The target is an EthD domain-containing protein from Actinomycetes.

Target sequence: MVYQLTALYHHPDDVAAFEKHYTETHVPLTLALPGIRSLDVQRLGPGLDGSEPAYHQVVTLTFDSAEAVAQALATPAGETVLADIPNAAPNGVEILAGEVRSHL

Starting minibinder sequence: NDDNDDDDERLARIAMRAVRPLFEILARRGNLAKIELIAPVVDVSIEKFGPAGAAERIVRLVRFILSGDPEILRAFDELYERAARELQ

Predicted complex (target, then binder):
């Protein structure tokens, strides 16, 4: 059973600086988490009604279980990711979590 | 040092005392996914780092997991402060 963290990034004040730091620093730190199976970044565009999206991007991390997430966060790599969050999400990030049920 | 060991174990008890009512808040709001993540975060942290190393890690990780809900985050901070006073 797969487990996912979903990170909803609030709009940054400086998009170019955000994209540079996120891509060049935060992504490599996150990929170093032990047990991470995938990291997917969805850059949000306008809604189907043309409205501005509520978040800048939605990021999904996939692990084997909630236990695997807990193990990853309790490592030096996990501490490094957490320490970088204020740099990567200057206006904040919201975390959702849960088991994944695939219908394929 | 005995004094450090007692302080470290007290900090772990404070963190655990604060986490228990946090689970009730999350359950009432239907946020079982965060309960399912916080519980093993606590257990793994204690197993890996002992009570001394775990207490501050647990608080930091819980605050991270709650970062998207300021009302619950504030409630957790209040629970932690209350637990600290009770275990003085």
């Amino acid at each position: 059973m797969v487990y996912q963290l979903t990170a909803l990034y609030h709009h940054p004040d400086d998009v170019a600086a955000f994209e540079k730091h996120y891509t060049e620093t935060h992504v490599p730190l996150t990929l170093a988490l032990p047990g991470i199976r995938s990291l997917d970044v969805q850059r949000l565009g306008p809604g189907l009604d043309g409205s501005e999206p509520a978040y800048h991007q939605v990021v999904t991390l996939t692990f084997d279980s909630a236990e695997a997430v807990a193990q990853a966060l309790a490592t030096p790599a996990g501490e490094t990711v957490l320490a970088d969050i204020p740099n990567a999400a200057p206006n904040g990030v919201e975390i959702l979590a849960g088991e994944v049920r695939s219908h394929l | 040092n005995d004094d450090n060991d007692d302080d470290d174990e007290r900090l772990a008890r404070i963190a655990m005392r604060a986490v228990r009512p946090l689970f009730e808040i999350l359950a009432r709001r239907g946020n079982l996914a965060k309960i399912e993540l916080i519980a093993p975060v606590v257990d793994v942290s204690i197993e890996k780092f002992g009570p001394a190393g775990a207490a501050e890690r647990i608080v930091r990780l819980v605050r991270f997991i709650l970062s998207g809900d300021p009302e619950i985050l504030r409630a957790f901070d209040e629970l932690y402060e209350r637990a600290a006073r009770e275990l003085q």

All structures, and all verdicts on whether a mutation strengthens, weakens or preserves binding, are computed rather than measured.

## Round 1: V41W

Val41, in the binder's second helix, rests on target Ala70. Is the V41W variant predicted to bind less or more avidly than the starting sequence?

Prediction: Far less avidly, so the starting design remains the parent sequence. No reliable binding pose emerges. Tryptophan is probably too bulky to fit against the target helix.

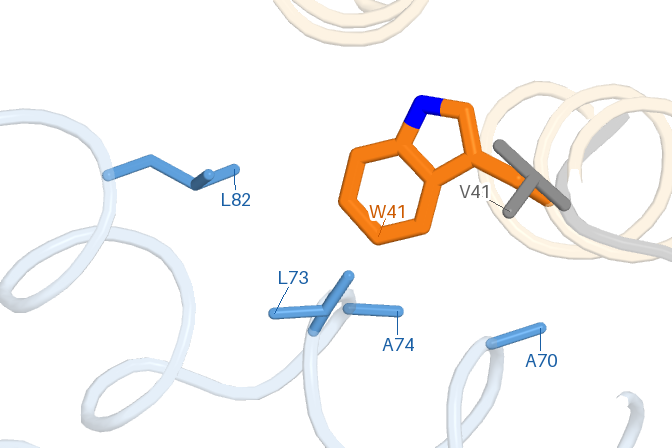
V41W with target Ala70, Leu73, Ala74 and Leu82, showing the old side chain in gray, the new in orange and target residues in blue. These views use one predicted model apiece and draw its polar contacts as dashes; the text counts only contacts that most of the models share.

## Round 2: F49L, R57A, G68S

Binder Phe49 touches target Ala74, Arg57 in the third helix forms a salt bridge with target Glu79, and loop residue Gly68 grazes target Val93 and Glu94. Could F49L, R57A and G68S cost the binder some of its modelled grip?

Prediction: Yes, the grip loosens greatly, and the parent stays. The binder cannot be placed with confidence. Losing the salt bridge may contribute.

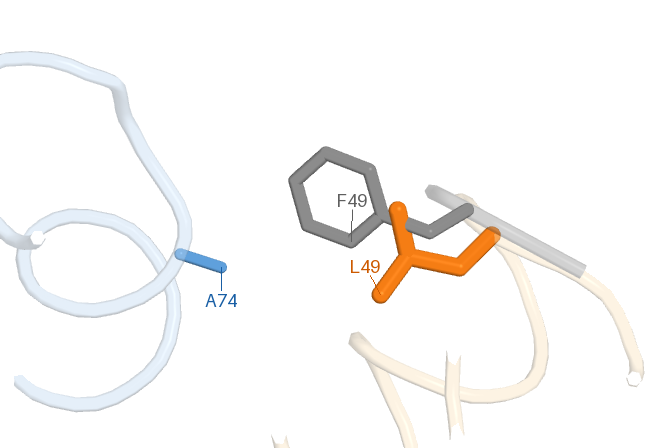
F49L overlaid on the parent's pose, beside target Ala74.

## Round 3: P40A

Pro40, within the binder's second helix, touches target Ala66 and Ala70. What would you expect if P40A were applied?

Prediction: Expect much stronger binding. P40A joins the parent sequence. Ala40 touches only target Ala66, which binder Glu36 now also reaches. Alanine restores the backbone NH that proline lacks, so a more regular helix may explain the gain.

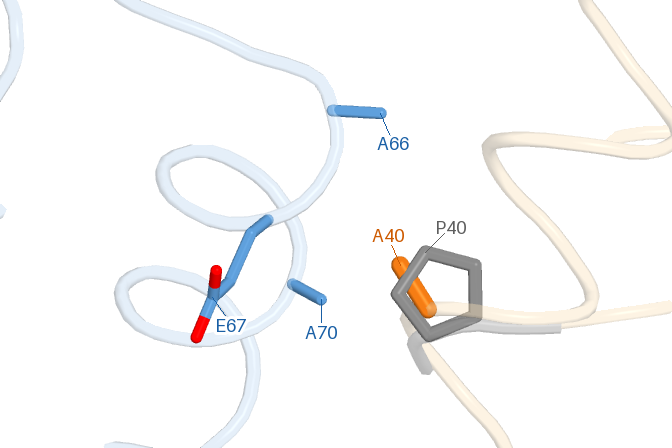
P40A with target Ala66, Glu67 and Ala70.

## Round 4: A33R, A40N, I65Y

The backbone of binder Ala33 hydrogen-bonds to target Tyr3, Ala40 meets target Ala66, and Ile65 brushes target Ile95. Might A33R, A40N and I65Y make this a weaker binder in the model?

Prediction: Yes, far weaker, and the parent is kept. No convincing complex forms, perhaps because the larger side chains crowd the interface.

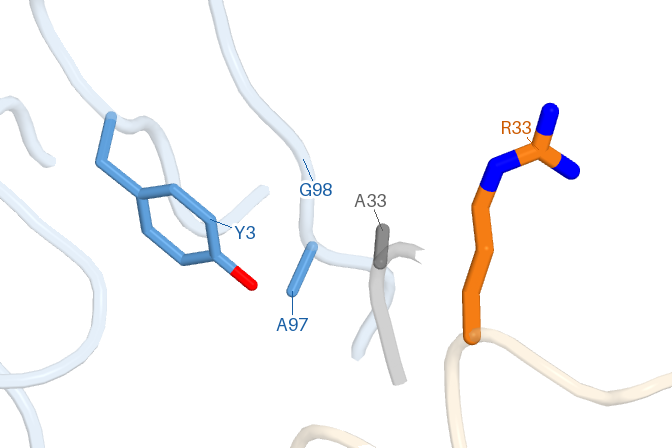
A33R with target Tyr3, Ala97 and Gly98.

## Round 5: A33Q, L37R, A40L

Binder Leu37 lies against target Tyr3, Ala66 and Val69, flanked by Ala33 at target Tyr3 and Ala40 at target Ala66. With A33Q, L37R and A40L, is predicted binding less or more avid?

Prediction: Much less avid, so all three are dropped. The pose is uncertain. Burying arginine's charge in a largely nonpolar patch is one plausible cause.

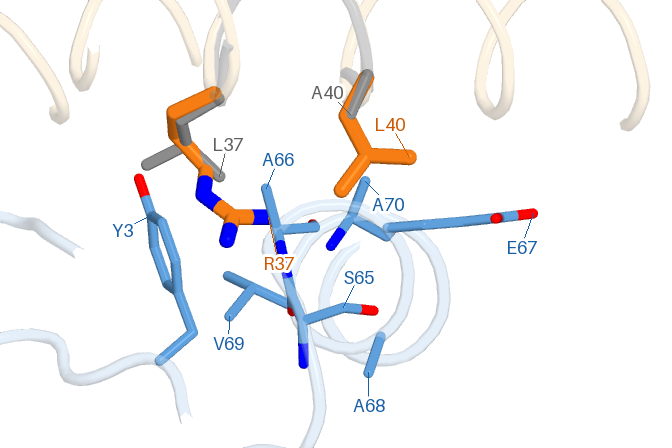
L37R and A40L overlaid on the parent's pose, near target Tyr3, Ala66, Val69 and Ala70.

## Round 6: K48G, L61M, F64M

Binder Lys48 touches target Ala74, Leu61 covers target Leu73 and Leu82, and Phe64 spans target Leu82, Ile85 and Ile95. Could K48G, L61M and F64M loosen the computed grip?

Prediction: Yes, sharply, and the parent stands. Gly48 makes no lasting contact, Met61 keeps only target Leu73, and Met64 only target Ile85. Thinner hydrophobic packing probably hurts, and glycine may also destabilize the helix.

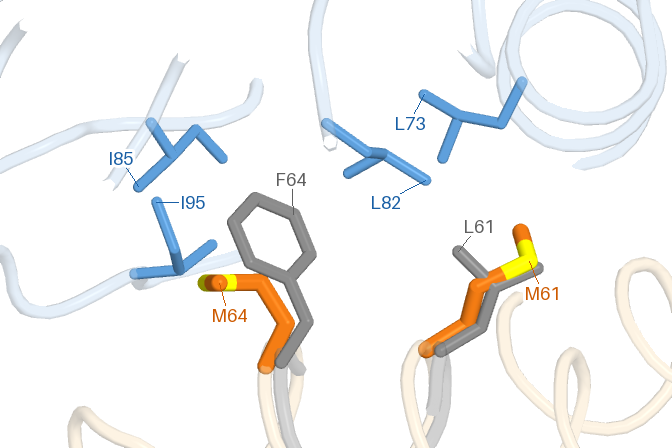
F64M and L61M with target Leu73, Leu82, Ile85 and Ile95.

## Round 7: A33I, F64V, I65Y

Binder Ala33 bonds to target Tyr3, while Phe64 covers target Leu82, Ile85 and Ile95, the last also grazed by binder Ile65. What would you expect from A33I, F64V and I65Y?

Prediction: Expect far weaker binding, leaving the parent unchanged. There is no dependable pose to inspect. Valine may be too short to replace the ring, though the other mutations could also be responsible.

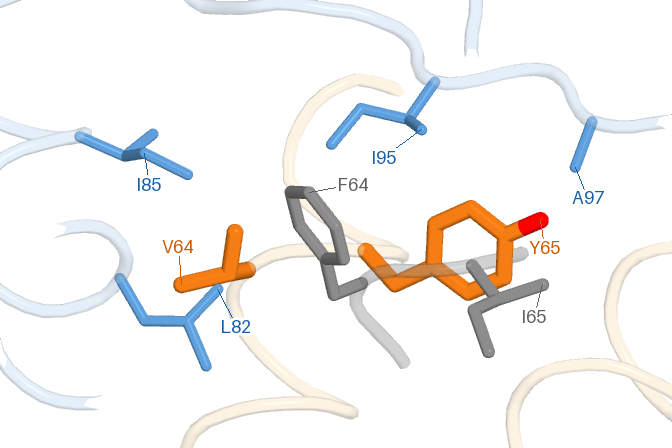
F64V and I65Y with target Leu82, Ile85, Ile95 and Ala97.

## Round 8: R57E

Binder Arg57 pairs with target Glu79 and hydrogen-bonds to the backbone of target Leu73. Can you tell whether R57E makes a weaker predicted binder?

Prediction: Yes, a weaker binder, so arginine stays. Glu57 loses both interactions and likely repels target Glu79. Elsewhere, binder Phe64 gains target Leu73 while binder Leu61 loses target Leu82.

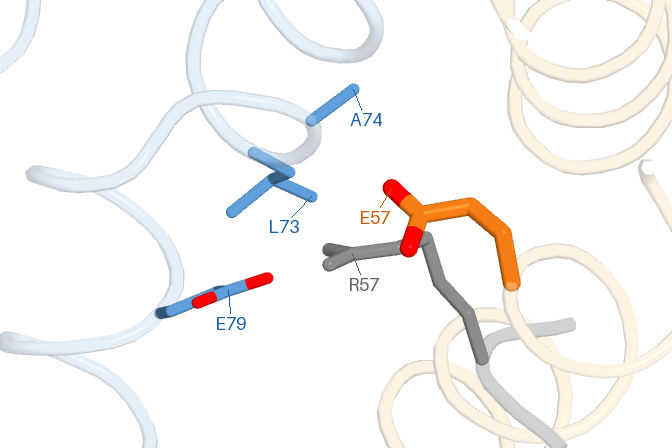
R57E with target Leu73, Ala74 and Glu79.

## Round 9: L37V

Binder Leu37 contacts target Tyr3, Ala66 and Val69. Is the L37V variant expected to bind less or more avidly than the parent sequence?

Prediction: Less avidly, so leucine is retained. Val37 keeps target Tyr3 and Val69 but misses Ala66, suggesting that reach matters here.

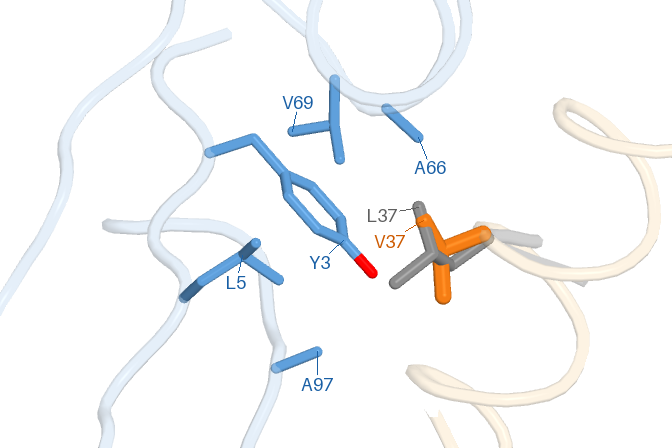
L37V with target Tyr3, Ala66 and Val69.

## Round 10: L61F

Binder Leu61 sits against target Leu73 and Leu82. Could L61F cost some modelled grip?

Prediction: Yes, the grip loosens, and the mutation is discarded. Phe61 touches only target Leu73. The flat ring apparently fits this spot less well than a branched aliphatic chain.

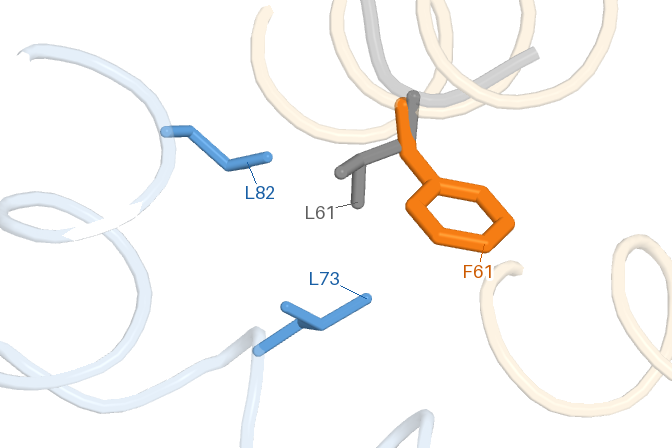
L61F with target Leu73 and Leu82.

## Round 11: L37I, R60L, S67N

Binder Leu37 touches target Tyr3, Ala66 and Val69, Arg60 has no stable partner, and Ser67 bonds to the backbone of target Ile95. What would you expect of L37I, R60L and S67N?

Prediction: Expect weaker binding, so the parent remains. Ile37 loses target Tyr3, Leu60 reaches target Leu82, and Asn67 bonds to the target backbone at Val93 and Ile95. Binder Leu61 loses target Leu82, while Phe64 gains target Leu73. The lost packing may outweigh the additions.

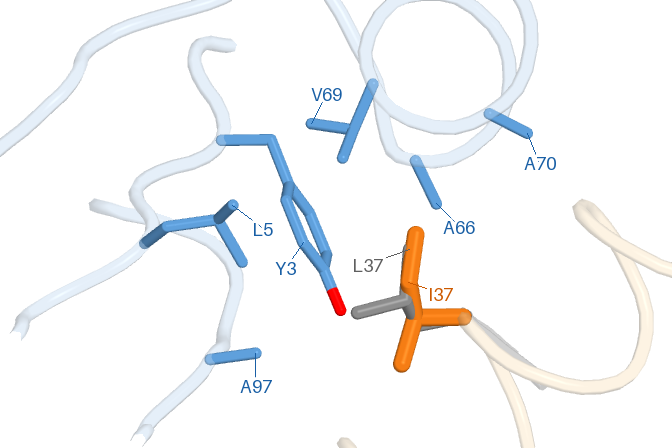
L37I with target Tyr3, Ala66, Val69 and Ala70.

## Round 12: L37P, F49Y, R57S

Binder Leu37 meets target Tyr3, Ala66 and Val69, Phe49 skims target Ala74, and Arg57 holds target Leu73 and Glu79. Might L37P, F49Y and R57S weaken predicted binding?

Prediction: Yes, severely, and the parent is kept. No trustworthy pose is found. Proline may distort the helix and serine cannot form a salt bridge, but no single mutation can be blamed.

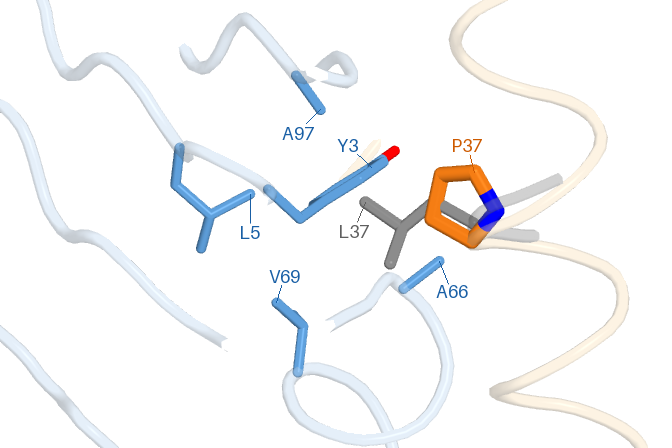
L37P with target Tyr3, Ala66 and Val69.

## Round 13: A33G, D43R, K48R

Binder Ala33 bonds to target Tyr3, Asp43 lacks a steady contact, and Lys48 leans on target Ala74. Do A33G, D43R and K48R make computed binding less or more avid?

Prediction: More avid, and all three enter the parent sequence. Gly33 keeps the backbone bond, Arg43 remains unengaged, and Arg48 adds a hydrogen bond to target Gln71 while still touching Ala74. That bond may help, as may added positive charge near an acidic target.

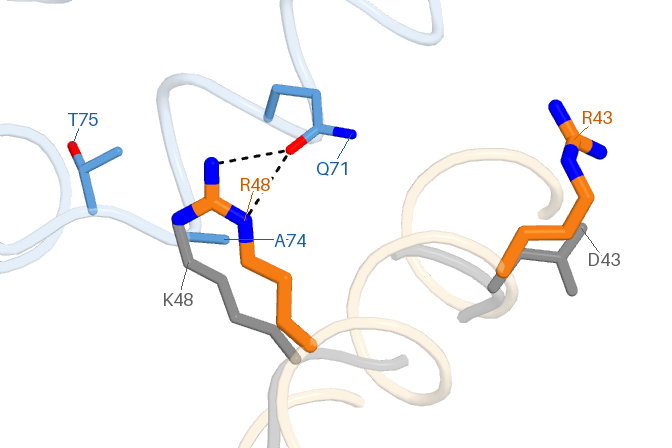
K48R and D43R with target Gln71, Ala74 and Thr75.

## Round 14: E24P, F49Y, L61I

Glu24, in the binder's first helix, has no regular target contact. Binder Phe49 touches target Ala74, and Leu61 currently meets only target Leu82. Could E24P, F49Y and L61I cost some predicted grip?

Prediction: No, the grip tightens, and this becomes the parent sequence. Tyr49 adds a hydrogen bond to the backbone of target Ala74, Ile61 spans target Leu73 and Leu82, and Pro24 stays unengaged. The gains plausibly offset two lost contacts, binder Ala40 with target Ala66 and a salt bridge from binder Arg60 to target Glu79.

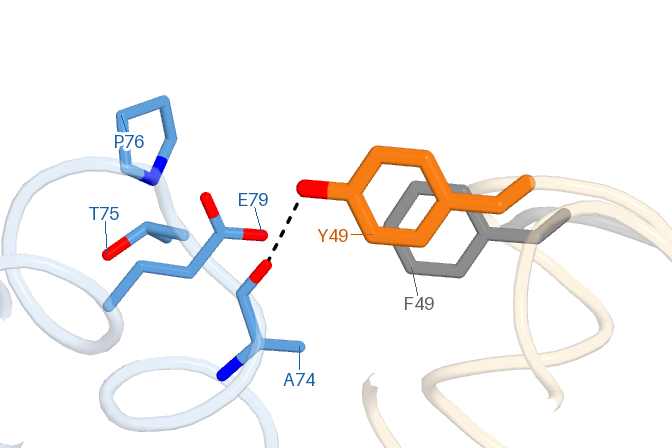
F49Y with target Ala74, Thr75, Pro76 and Glu79.

## Round 15: M16L

Met16, in the binder's first helix, makes no persistent target contact. What would you expect if M16L were applied?

Prediction: Expect roughly unchanged binding, and the parent stays. Leu16 is likewise unengaged, which probably explains the tolerance.

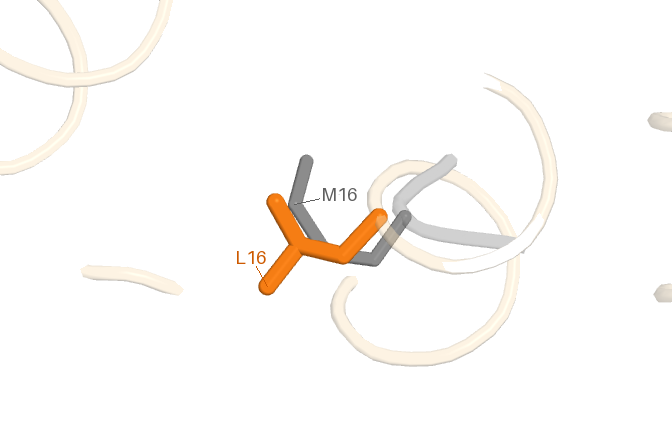
M16L, with no target residue close enough to draw.

## Round 16: K34R, L37Y, I65M

Binder Lys34 bonds to the backbone of target Ile95, Leu37 touches target Ala66 and Val69, and Ile65 grazes target Ile95. Would K34R, L37Y and I65M make a weaker modelled binder?

Prediction: Yes, much weaker, so none is kept. Arg34 loses the hydrogen bond, and Tyr37 trades target Ala66 for Tyr3. Closer packing of Met65 against target Ile95 seems unable to compensate.

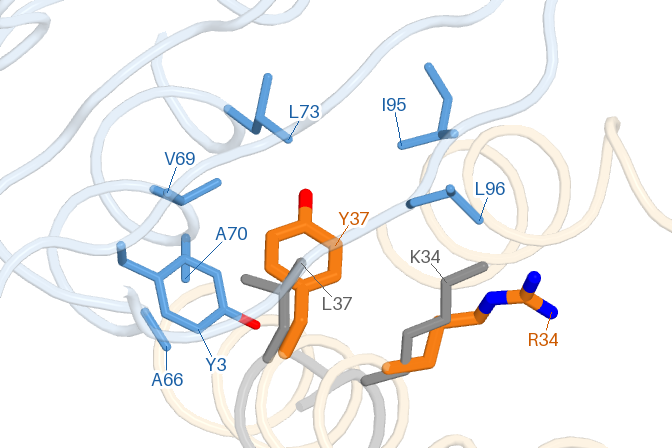
L37Y and K34R with target Tyr3, Ala66, Val69, Ile95 and Leu96.

## Round 17: V41I, R48H, Y49D

Binder Val41 rests on target Ala70, Arg48 now only brushes target Ala74 and Thr75, and Tyr49 both touches and bonds to target Ala74. With V41I, R48H and Y49D, is predicted binding less or more avid?

Prediction: Far less avid, and the parent holds. Ile41 keeps its contact, His48 bonds to target Gln71, and both His48 and binder Arg57 touch target Ala74. Asp49 disengages, making the loss of tyrosine a likely but unproven cause.

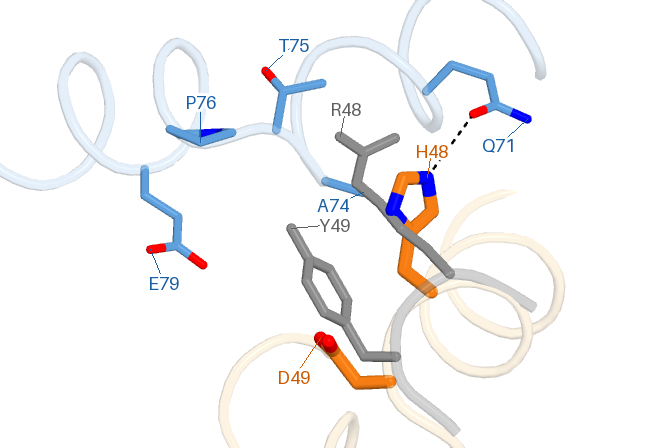
R48H and Y49D with target Gln71, Ala74 and Glu79.

## Round 18: A55G

Ala55, in the binder's third helix, has no consistent target contact. Could A55G loosen the computed grip?

Prediction: No, the grip stays about as before, and alanine is retained. Gly55 also lacks a target partner, so the interface is probably undisturbed.

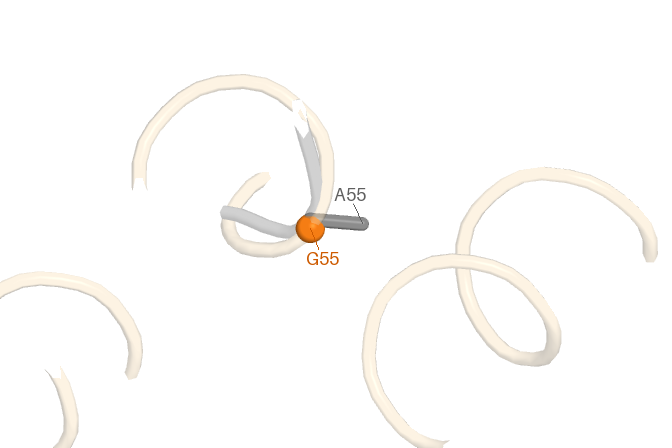
A55G, with no target residue within drawing range.

## What the predictions favor

The best design comes from round 14 and carries E24P, A33G, P40A, D43R, K48R, F49Y and L61I. Its interface is modelled with confidence, and it is predicted to bind far better than the starting design.

Final sequence: NDDNDDDDERLARIAMRAVRPLFPILARRGNLGKIELIAAVVRVSIERYGPAGAAERIVRIVRFILSGDPEILRAFDELYERAARELQ

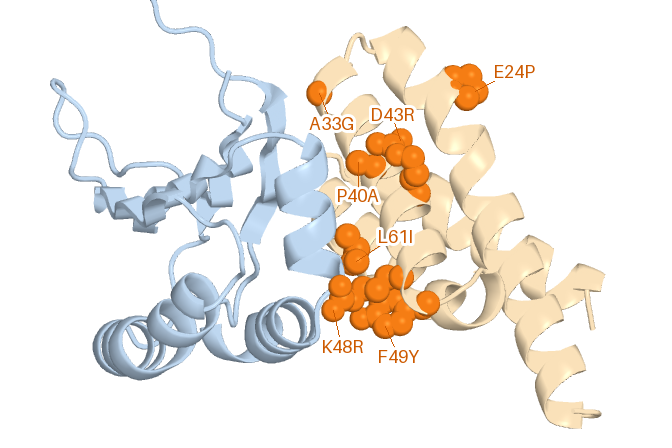
The final complex, with the target pale blue, the binder pale orange and side chains that differ from the start as orange spheres.

The predictions favor closely fitted hydrophobic side chains on two binder helices. In the second helix, Leu37 covers target Ala66 and Val69, while the compact Val41 and Val44 meet target Ala70. Alanine is strongly preferred to proline at binder position 40. In the third helix, Ile61 and Phe64 share target Leu73 and Leu82, with the ring also reaching target Ile85 and Ile95.

Polar contacts surround this core. Binder Lys34, Tyr49 and Ser67 hydrogen-bond to the target backbone, the backbone of binder Gly33 bonds to target Tyr3, and binder Arg57 supplies a positive partner for target Glu79.

On the binder, single mutations argue against tryptophan at 41, phenylalanine at 61, the shorter valine at 37 and a negative charge at 57. Combined mutations suggest, less firmly, keeping Lys34, Tyr49 and Phe64 and avoiding large side chains at 33 and 40.